User: The target is a Jeotgalibacillus chemotaxis protein, possibly a single domain, and the site lies mostly on strands.

Target: MDNSQKYVIFTSGSEEYAVKIESVLSIEKNEAISPIPHLPDYMLGITNVRGDLLPVLDYEKILGQRTGNEMNHANILVLKTDNLILALRVKEAREILSLSDSSIKEMGLIAYSKANYITGIAQVENRLITLVDPAKMANSLEGMKEVVTYIDKLKTETNAAL

Starting nanobody, numbered sequentially: QVQLVESGGGLVQAGGSLRLSCAASERIFRFNAMGWFRQAPGKEREFVAAISWDGDSTDYADSVKGRFTISRDNNKNTISLQMNSLKPEDTAVYYCAASLFADDVFDESSADHWGQGTQVTVSS

The predicted pose of the binder on its target:
């Protein structure tokens, strides 16, 4: 039977991507990011969202895209993954769509292991929307375990300083 | 997993009061603006009131300003709607809702988590 689920639609460059709504805790304006040297290139730093310290990852860098204009990043998606809550910086996220299973062509990109977080493509009228699993994306990033450890230390040290 | 559960609806005479509550999961409650919408029979759902995640900012529909008060209780992960000076035109199903978009106007198109609704009936 054809089922429908809600997705948050976001953009990178001129392309559209989607994550399942249950992975999204909030959609924020792009705000100040505190940079941290010597972390992976895809990690921009940390931000404070509603009292929580979150690592900020740049979606364009994760994809290996050239960054065209840094001033065009309007939104941060706060995402629940397997091991942490992270912030994903994207160009824009302003839409939620219900996507039916019949509109989704699932992709098995086993031969391209670095793209395993792309779970399918939805075609909706004139739009092709690439589906992304944020937990698989986070698990696929080199250095992500060190990022998780670092954030855990920051949270512990912040609480202990009080 | 993610649920919004309303309570407190019922029958009341005009001029009376009711207090609605909405329980939310911690994840919704911590990160999202929350609010109330209502739908009378044969009409479209309309905005009633909203409150920011920290409670510092509230917004009300003009038709309820001065009569309704939205509040939040961080200990119980609930929001409440105190409805005073009720009128027959307040009769509706009242829905709790939450929005993922931190900087948008809280309206029906931006609300993406909804409760089941609770009936409020104001008799003349």
């Amino acid at each position: 039977m054809d089922n429908s689920q809600k997705y948050v639609i976001f953009t990178s460059g001129s392309e559209e991507y989607a994550v399942k709504i249950e992975s999204v805790l909030s959609i924020e304006k792009n705000e100040a990011i505190s940079p941290i040297p010597h972390l992976p290139d895809y990690m921009l730093g940390i931000t404070n969202v509603r009292g929580d310290l979150l690592p900020v990852l740049d979606y364009e860098k994760i994809l290996g895209q050239r960054t065209g204009n840094e001033m065009n990043h309007a939104n941060i998606l706060v995402l629940k993954t397997d091991n942490l809550i992270l912030a994903l910086r994207v160009k824009e996220a302003r839409e939620i769509l219900s996507l039916s299973d019949s509109s989704i062509k699932e992709m098995g990109l086993i031969a391209y292991s670095k793209a395993n977080y792309i779970t399918g493509i939805a075609q909706v009228e004139n739009r092709l929307i690439t589906l992304v699993d944020p937990a698989k994306m986070a698990n696929s990033l080199e250095g992500m375990k060190e990022v998780v450890t670092y954030i855990d230390k920051l949270k512990t040290e912040t609480n202990a300083a009080l | 997993q993610v649920q919004l559960v309303e309570s407190g609806g019922g029958l009341v005479q005009a001029g009376g009061s009711l207090r609605l509550s909405c329980a939310a999961s911690e994840r919704i409650f911590r990160f999202n603006a929350m609010g109330w919408f209502r739908q009378a029979p044969g009409k479209e759902r309309e905005f009633v009131a909203a409150i920011s995640w920290d409670g510092d900012s509230t917004d009300y529909a003009d038709s309820v300003k001065g009569r309704f008060t939205i509040s939040r209780d961080n200990n119980k992960n609930t929001i409440s709607l105190q409805m005073n000076s009720l009128k027959p035109e307040d009769t509706a199903v009242y829905y709790c809702a939450a929005s993922l978009f931190a900087d948008d106007v809280f309206d029906e198109s931006s609300a993406d988590h909804w409760g089941q609704g609770t009936q409020v009936t104001v008799s003349s």

How does the nanobody mutant D54→S + D56→G + S99→G + D107→T fare?

Expert: Predicted binding is reduced. All structures and binding effects here are computed, not measured. These CDR2 and CDR3 positions have no steady target contacts, yet the pose becomes uncertain; perhaps the glycines loosen the loops.

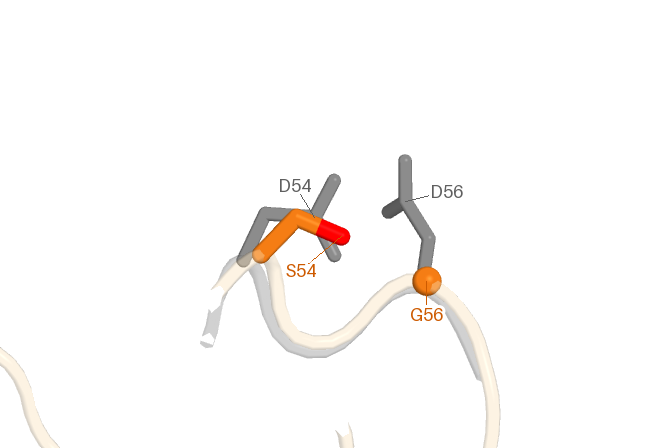
D54→S and D56→G on the earlier pose, with old side chains gray, new ones orange and no target residue (blue) near enough to draw. Only one of the repeated predictions is pictured each time, with dashes for its possible hydrogen bonds; some don't hold up in repeat predictions, and the text doesn't count them.

User: And F101→L + D104→G in CDR3?

Expert: The calculation disfavors it and finds no reliable pose. F101 rests against target I27, R94 and I96, a surface leucine may cover less well, though D104→G could also contribute.

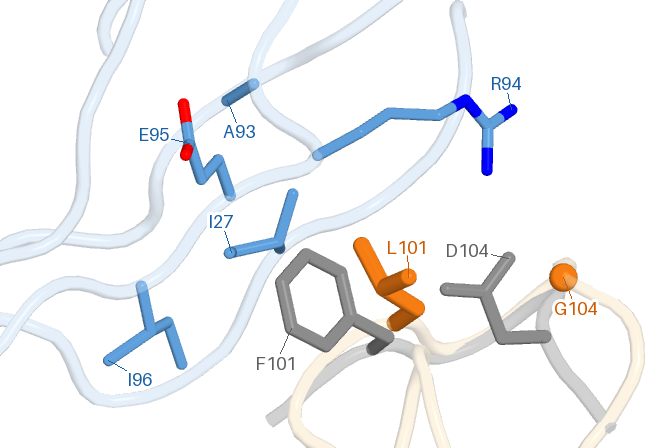
F101→L and D104→G near target I27, R94 and I96.

User: What about R30→S + D112→S?

Expert: Predicted affinity increases, making this the running best. In CDR1, position 30 trades a salt bridge with target D52 for a backbone hydrogen bond to target R50. In CDR3, S112 only grazes target I96, where aspartate packed; removing charge beside that hydrophobic residue may help. Binder N32 also gains hydrogen bonds, so neither mutation earns sole credit.

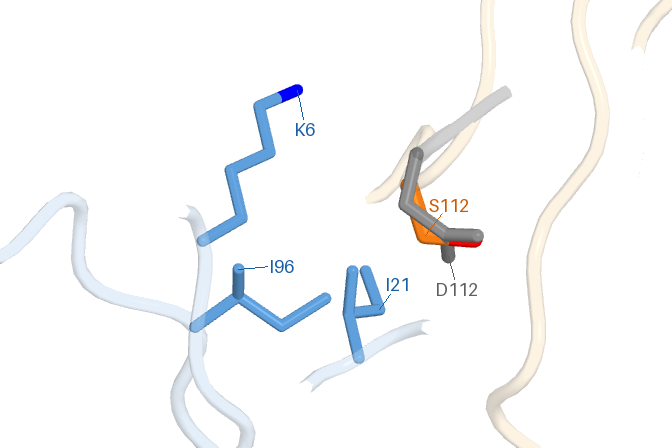
D112→S near target K6, I21 and I96.

User: F29→S + L100→S?

Expert: This is predicted to impair binding, and placement becomes doubtful. CDR1's F29 covers target L25, V49 and V78, while CDR3's L100 covers target I21, V24 and I27. Small, polar serines probably leave both hydrophobic patches exposed.

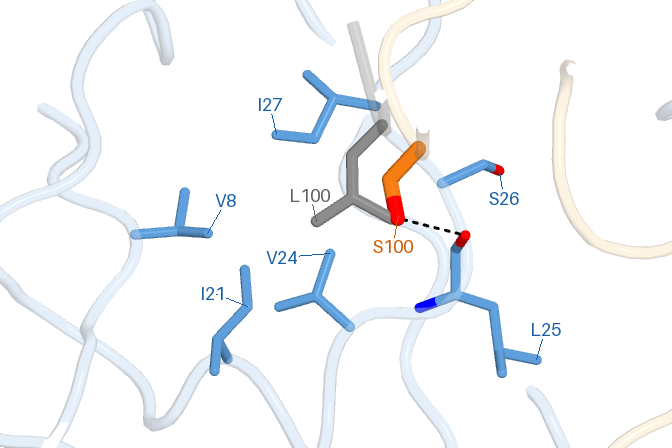
L100→S near target I21, V24 and I27.

User: F29→W + L100→F + F101→E + S112→G?

Expert: Predicted binding is greatly reduced, with no dependable pose. Larger rings may crowd those same patches, and glutamate puts charge beside target I27 and I96. The effects cannot be separated.

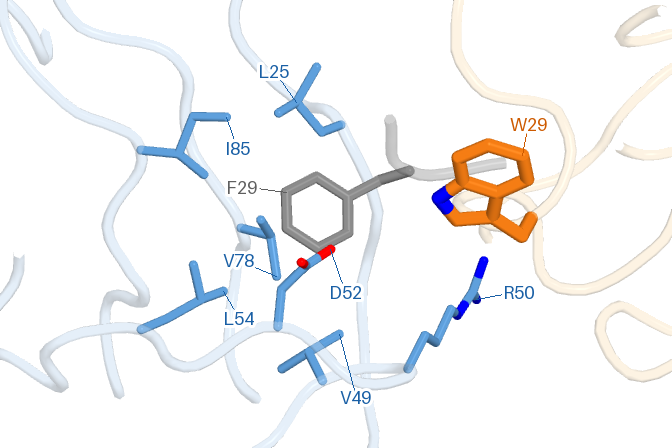
F29→W on the earlier pose, near target L25, V49 and V78.

User: S30→R + N32→Y in CDR1?

Expert: It is strongly disfavored by the calculation, which cannot place it confidently. N32 hydrogen-bonds to target R50 and the I27 backbone, where tyrosine may be too bulky. The starting design accommodates R30, which casts suspicion on Y32.

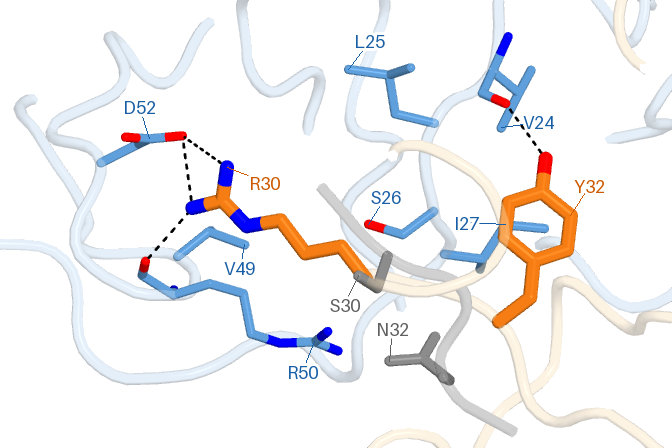
S30→R and N32→Y near target I27, R50 and D52.

User: R27→F + I28→R + F101→D + D103→T?

Expert: Predicted affinity decreases sharply, and no clear pose emerges. The two CDR1 positions contribute little contact beforehand. CDR3, however, gives up its aromatic ring and D103's salt bridge with target K29, plausibly the greater losses.

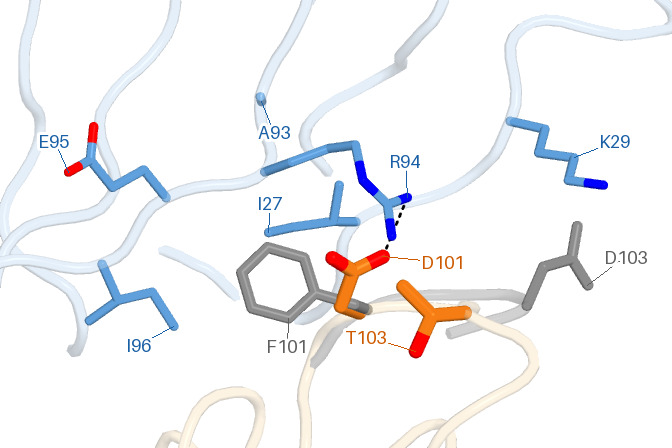
F101→D and D103→T near target I27, K29 and I96.

User: S30→R + N32→Y + L100→T + V105→T?

Expert: This is predicted to be very harmful, leaving the pose unresolved. The CDR1 pair is already disfavored, so little can be learned about the CDR3 threonines, although T100 offers target I21 and V24 less hydrophobic surface.

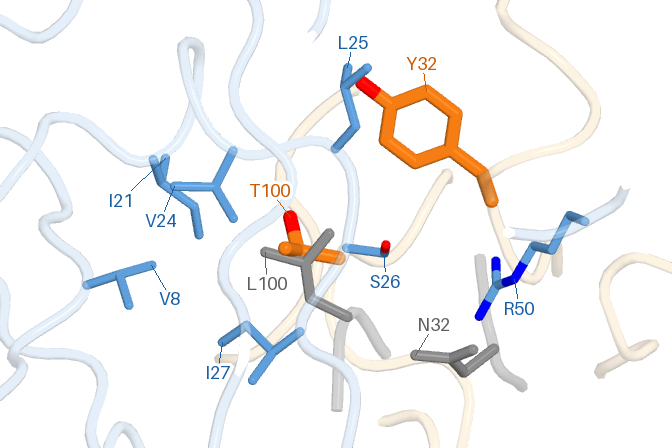
L100→T and N32→Y near target I21, I27 and R50.

User: W53→Y + H113→W?

Expert: Predicted binding is essentially unchanged, so the running best stays. The pose shifts, but CDR2's residue 53 still lies against target R50 and CDR3's residue 113 against target I21. Either ring seems adequate at each position.

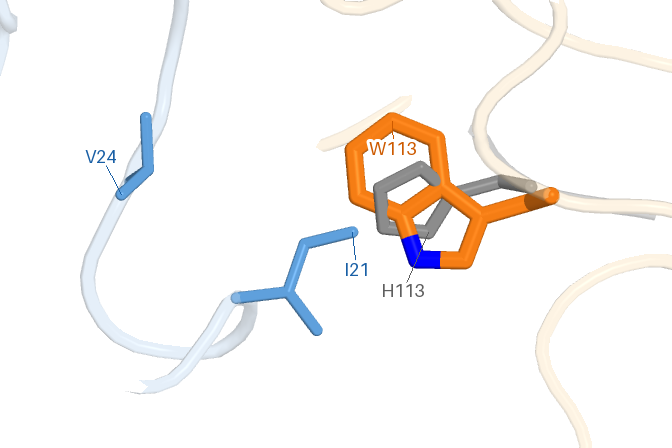
H113→W near target I21 and V24.

User: F101→K + D103→Q?

Expert: Predicted binding is much reduced, without a trustworthy pose. Lysine replaces a ring with positive charge near target R94, and neutral glutamine cannot form the salt bridge to target K29. Both may cost something.

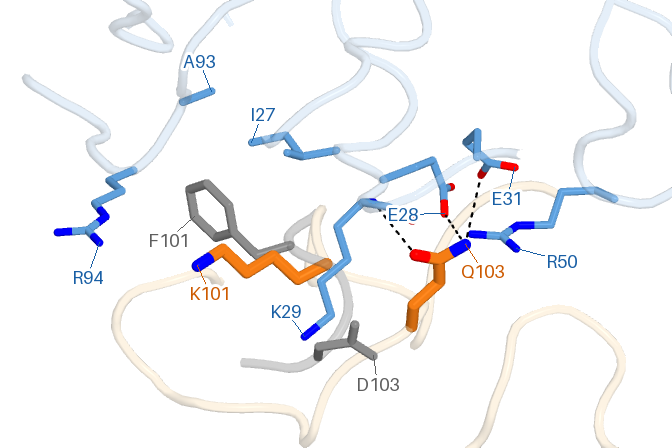
F101→K and D103→Q near target I27, K29 and R94.

User: I28→E + F29→I in CDR1?

Expert: The calculation favors this mutant, which becomes the running best. Where I28 only brushes target D52, binder E28 packs against target L25 and forms a salt bridge with target K80. I29 keeps only target L25 from phenylalanine's broad patch, while binder S30 gains a backbone hydrogen bond to that leucine. The new polar contacts may outweigh the lost packing.

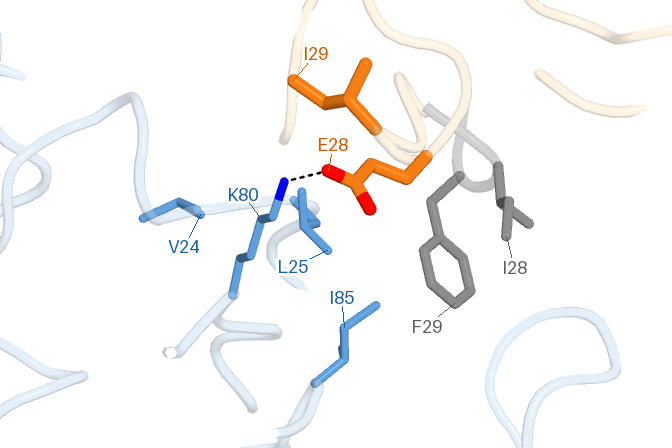
I28→E and F29→I near target L25 and K80, with the old binder laid onto the new pose.

User: I29→L + F101→Y + A102→P + D103→N?

Expert: Predicted affinity decreases steeply. L29 and Y101 retain similar packing, and N103 loses only a glancing contact with target K29. Proline, lacking an amide hydrogen, forfeits A102's backbone hydrogen bond with target I27, making it the likeliest cause.

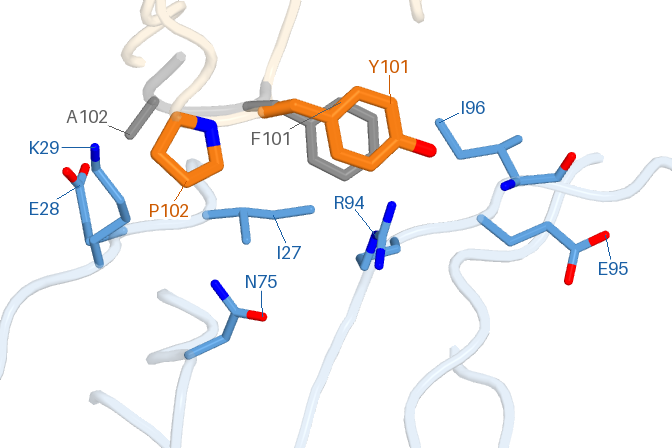
F101→Y and A102→P near target I27, E28 and I96.

User: I29→F + S52→R + L100→I + V105→T?

Expert: It is predicted to improve binding and becomes the running best. F29 again spreads across target L25, V49 and V78, now with binder E28 alongside, and binder R27 gains a hydrogen bond to target L25's backbone. I100 preserves leucine's contacts; binder R52 and T105 make no steady ones. Restored packing is a plausible but unisolated explanation.

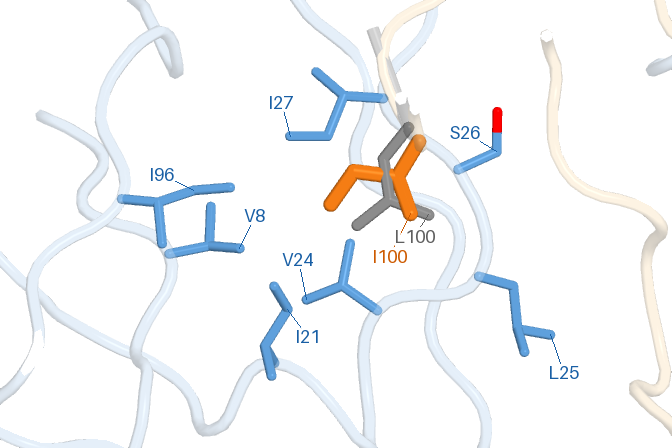
L100→I near target I21, V24 and I27.

User: F29→L + I100→V?

Expert: The pair is predicted to be harmless but no gain, and is not kept. L29 covers less, retaining target L25 and R50. V100 exchanges target I21 and V24 for L25 and S26, keeping its backbone bond with target I27. Smaller hydrophobic residues apparently suffice.

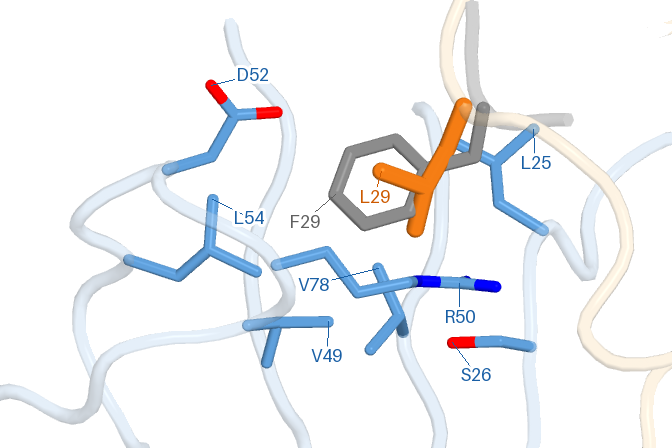
F29→L near target L25, V49 and R50.

User: F31→K + A102→M?

Expert: This is heavily disfavored by the calculation. CDR1's F31 scarcely meets the target, whereas K31 forms a salt bridge with target D52; M102 adds packing against target S26 and R50. But binder F29 loses target L25 and V49, and binder R27 its hydrogen bond. The long side chains may displace CDR1.

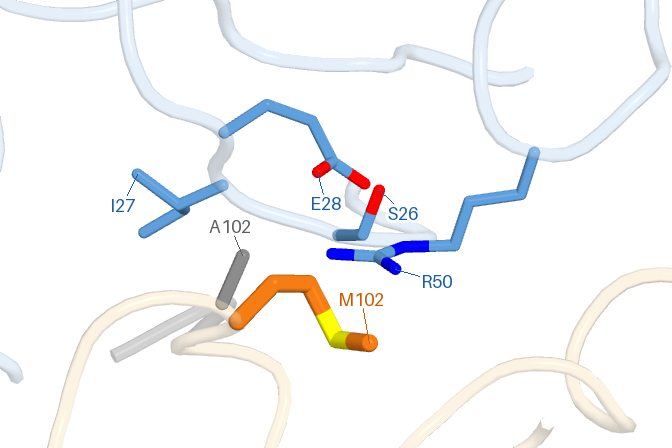
A102→M near target S26, E28 and R50.

User: R27→Y + I100→V?

Expert: Predicted binding is reduced. Y27 loses arginine's packing and hydrogen bond with target L25, and binder E28 slips off target L25 and I85. V100 makes the same contacts as when it was tolerated, which points toward the tyrosine.

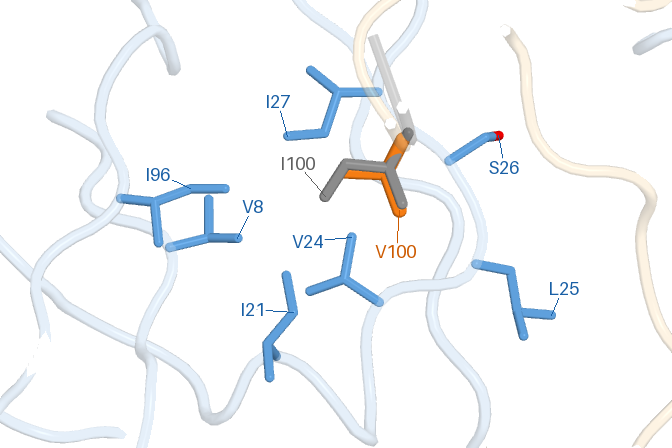
I100→V near target L25, S26 and I27.

User: R27→L + N32→W?

Expert: The calculation disfavors it. L27 packs against target L25, K80 and I85, but its side chain cannot hydrogen-bond. W32 replaces asparagine's bonds to target S26 and R50 with one to the L25 backbone. Binder F31 gains packing as F29 loses it, suggesting a less suitable CDR1 arrangement.

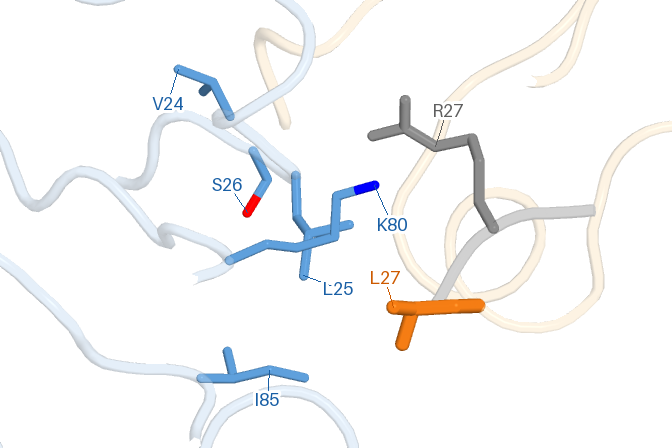
R27→L near target L25, K80 and I85.

User: Which design is best overall?

Expert: The one carrying I28→E + R30→S + S52→R + L100→I + V105→T + D112→S. Predicted binding is greatly improved over the start, with a confidently modelled interface.

Final nanobody: QVQLVESGGGLVQAGGSLRLSCAASEREFSFNAMGWFRQAPGKEREFVAAIRWDGDSTDYADSVKGRFTISRDNNKNTISLQMNSLKPEDTAVYYCAASIFADDTFDESSASHWGQGTQVTVSS

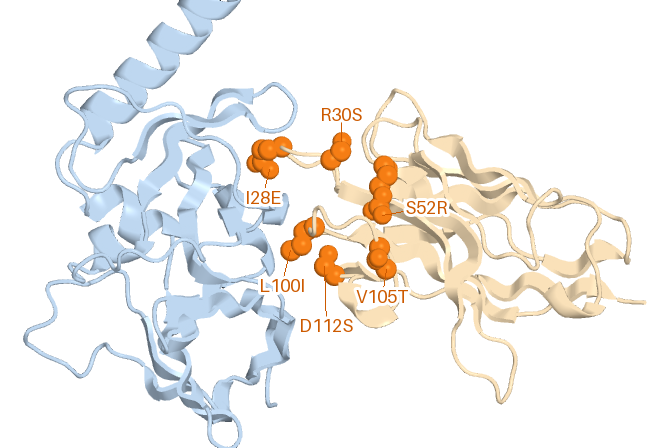
The final complex, with the target pale blue, the binder pale orange and changed side chains as orange spheres.

User: What does this target want from a binder?

Expert: The predictions favor a CDR3 whose backbone hydrogen-bonds to target I27 through positions 100 and 102, with an aliphatic residue at 100, phenylalanine at 101 against target I27, R94 and I96, and alanine at 102.

In CDR1, they favor a hydrophobic residue at 29 over target L25, glutamate at 28 facing target K80, arginine at 27, and compact polar residues at 30 and 32 near target R50. Elsewhere, rings suit binder positions 53 and 113, and serine suits 112.

They disfavor mutants with charge at 101, polar residues at 100, bulky rings at 32, or proline or methionine at 102, though each was tested alongside other mutations.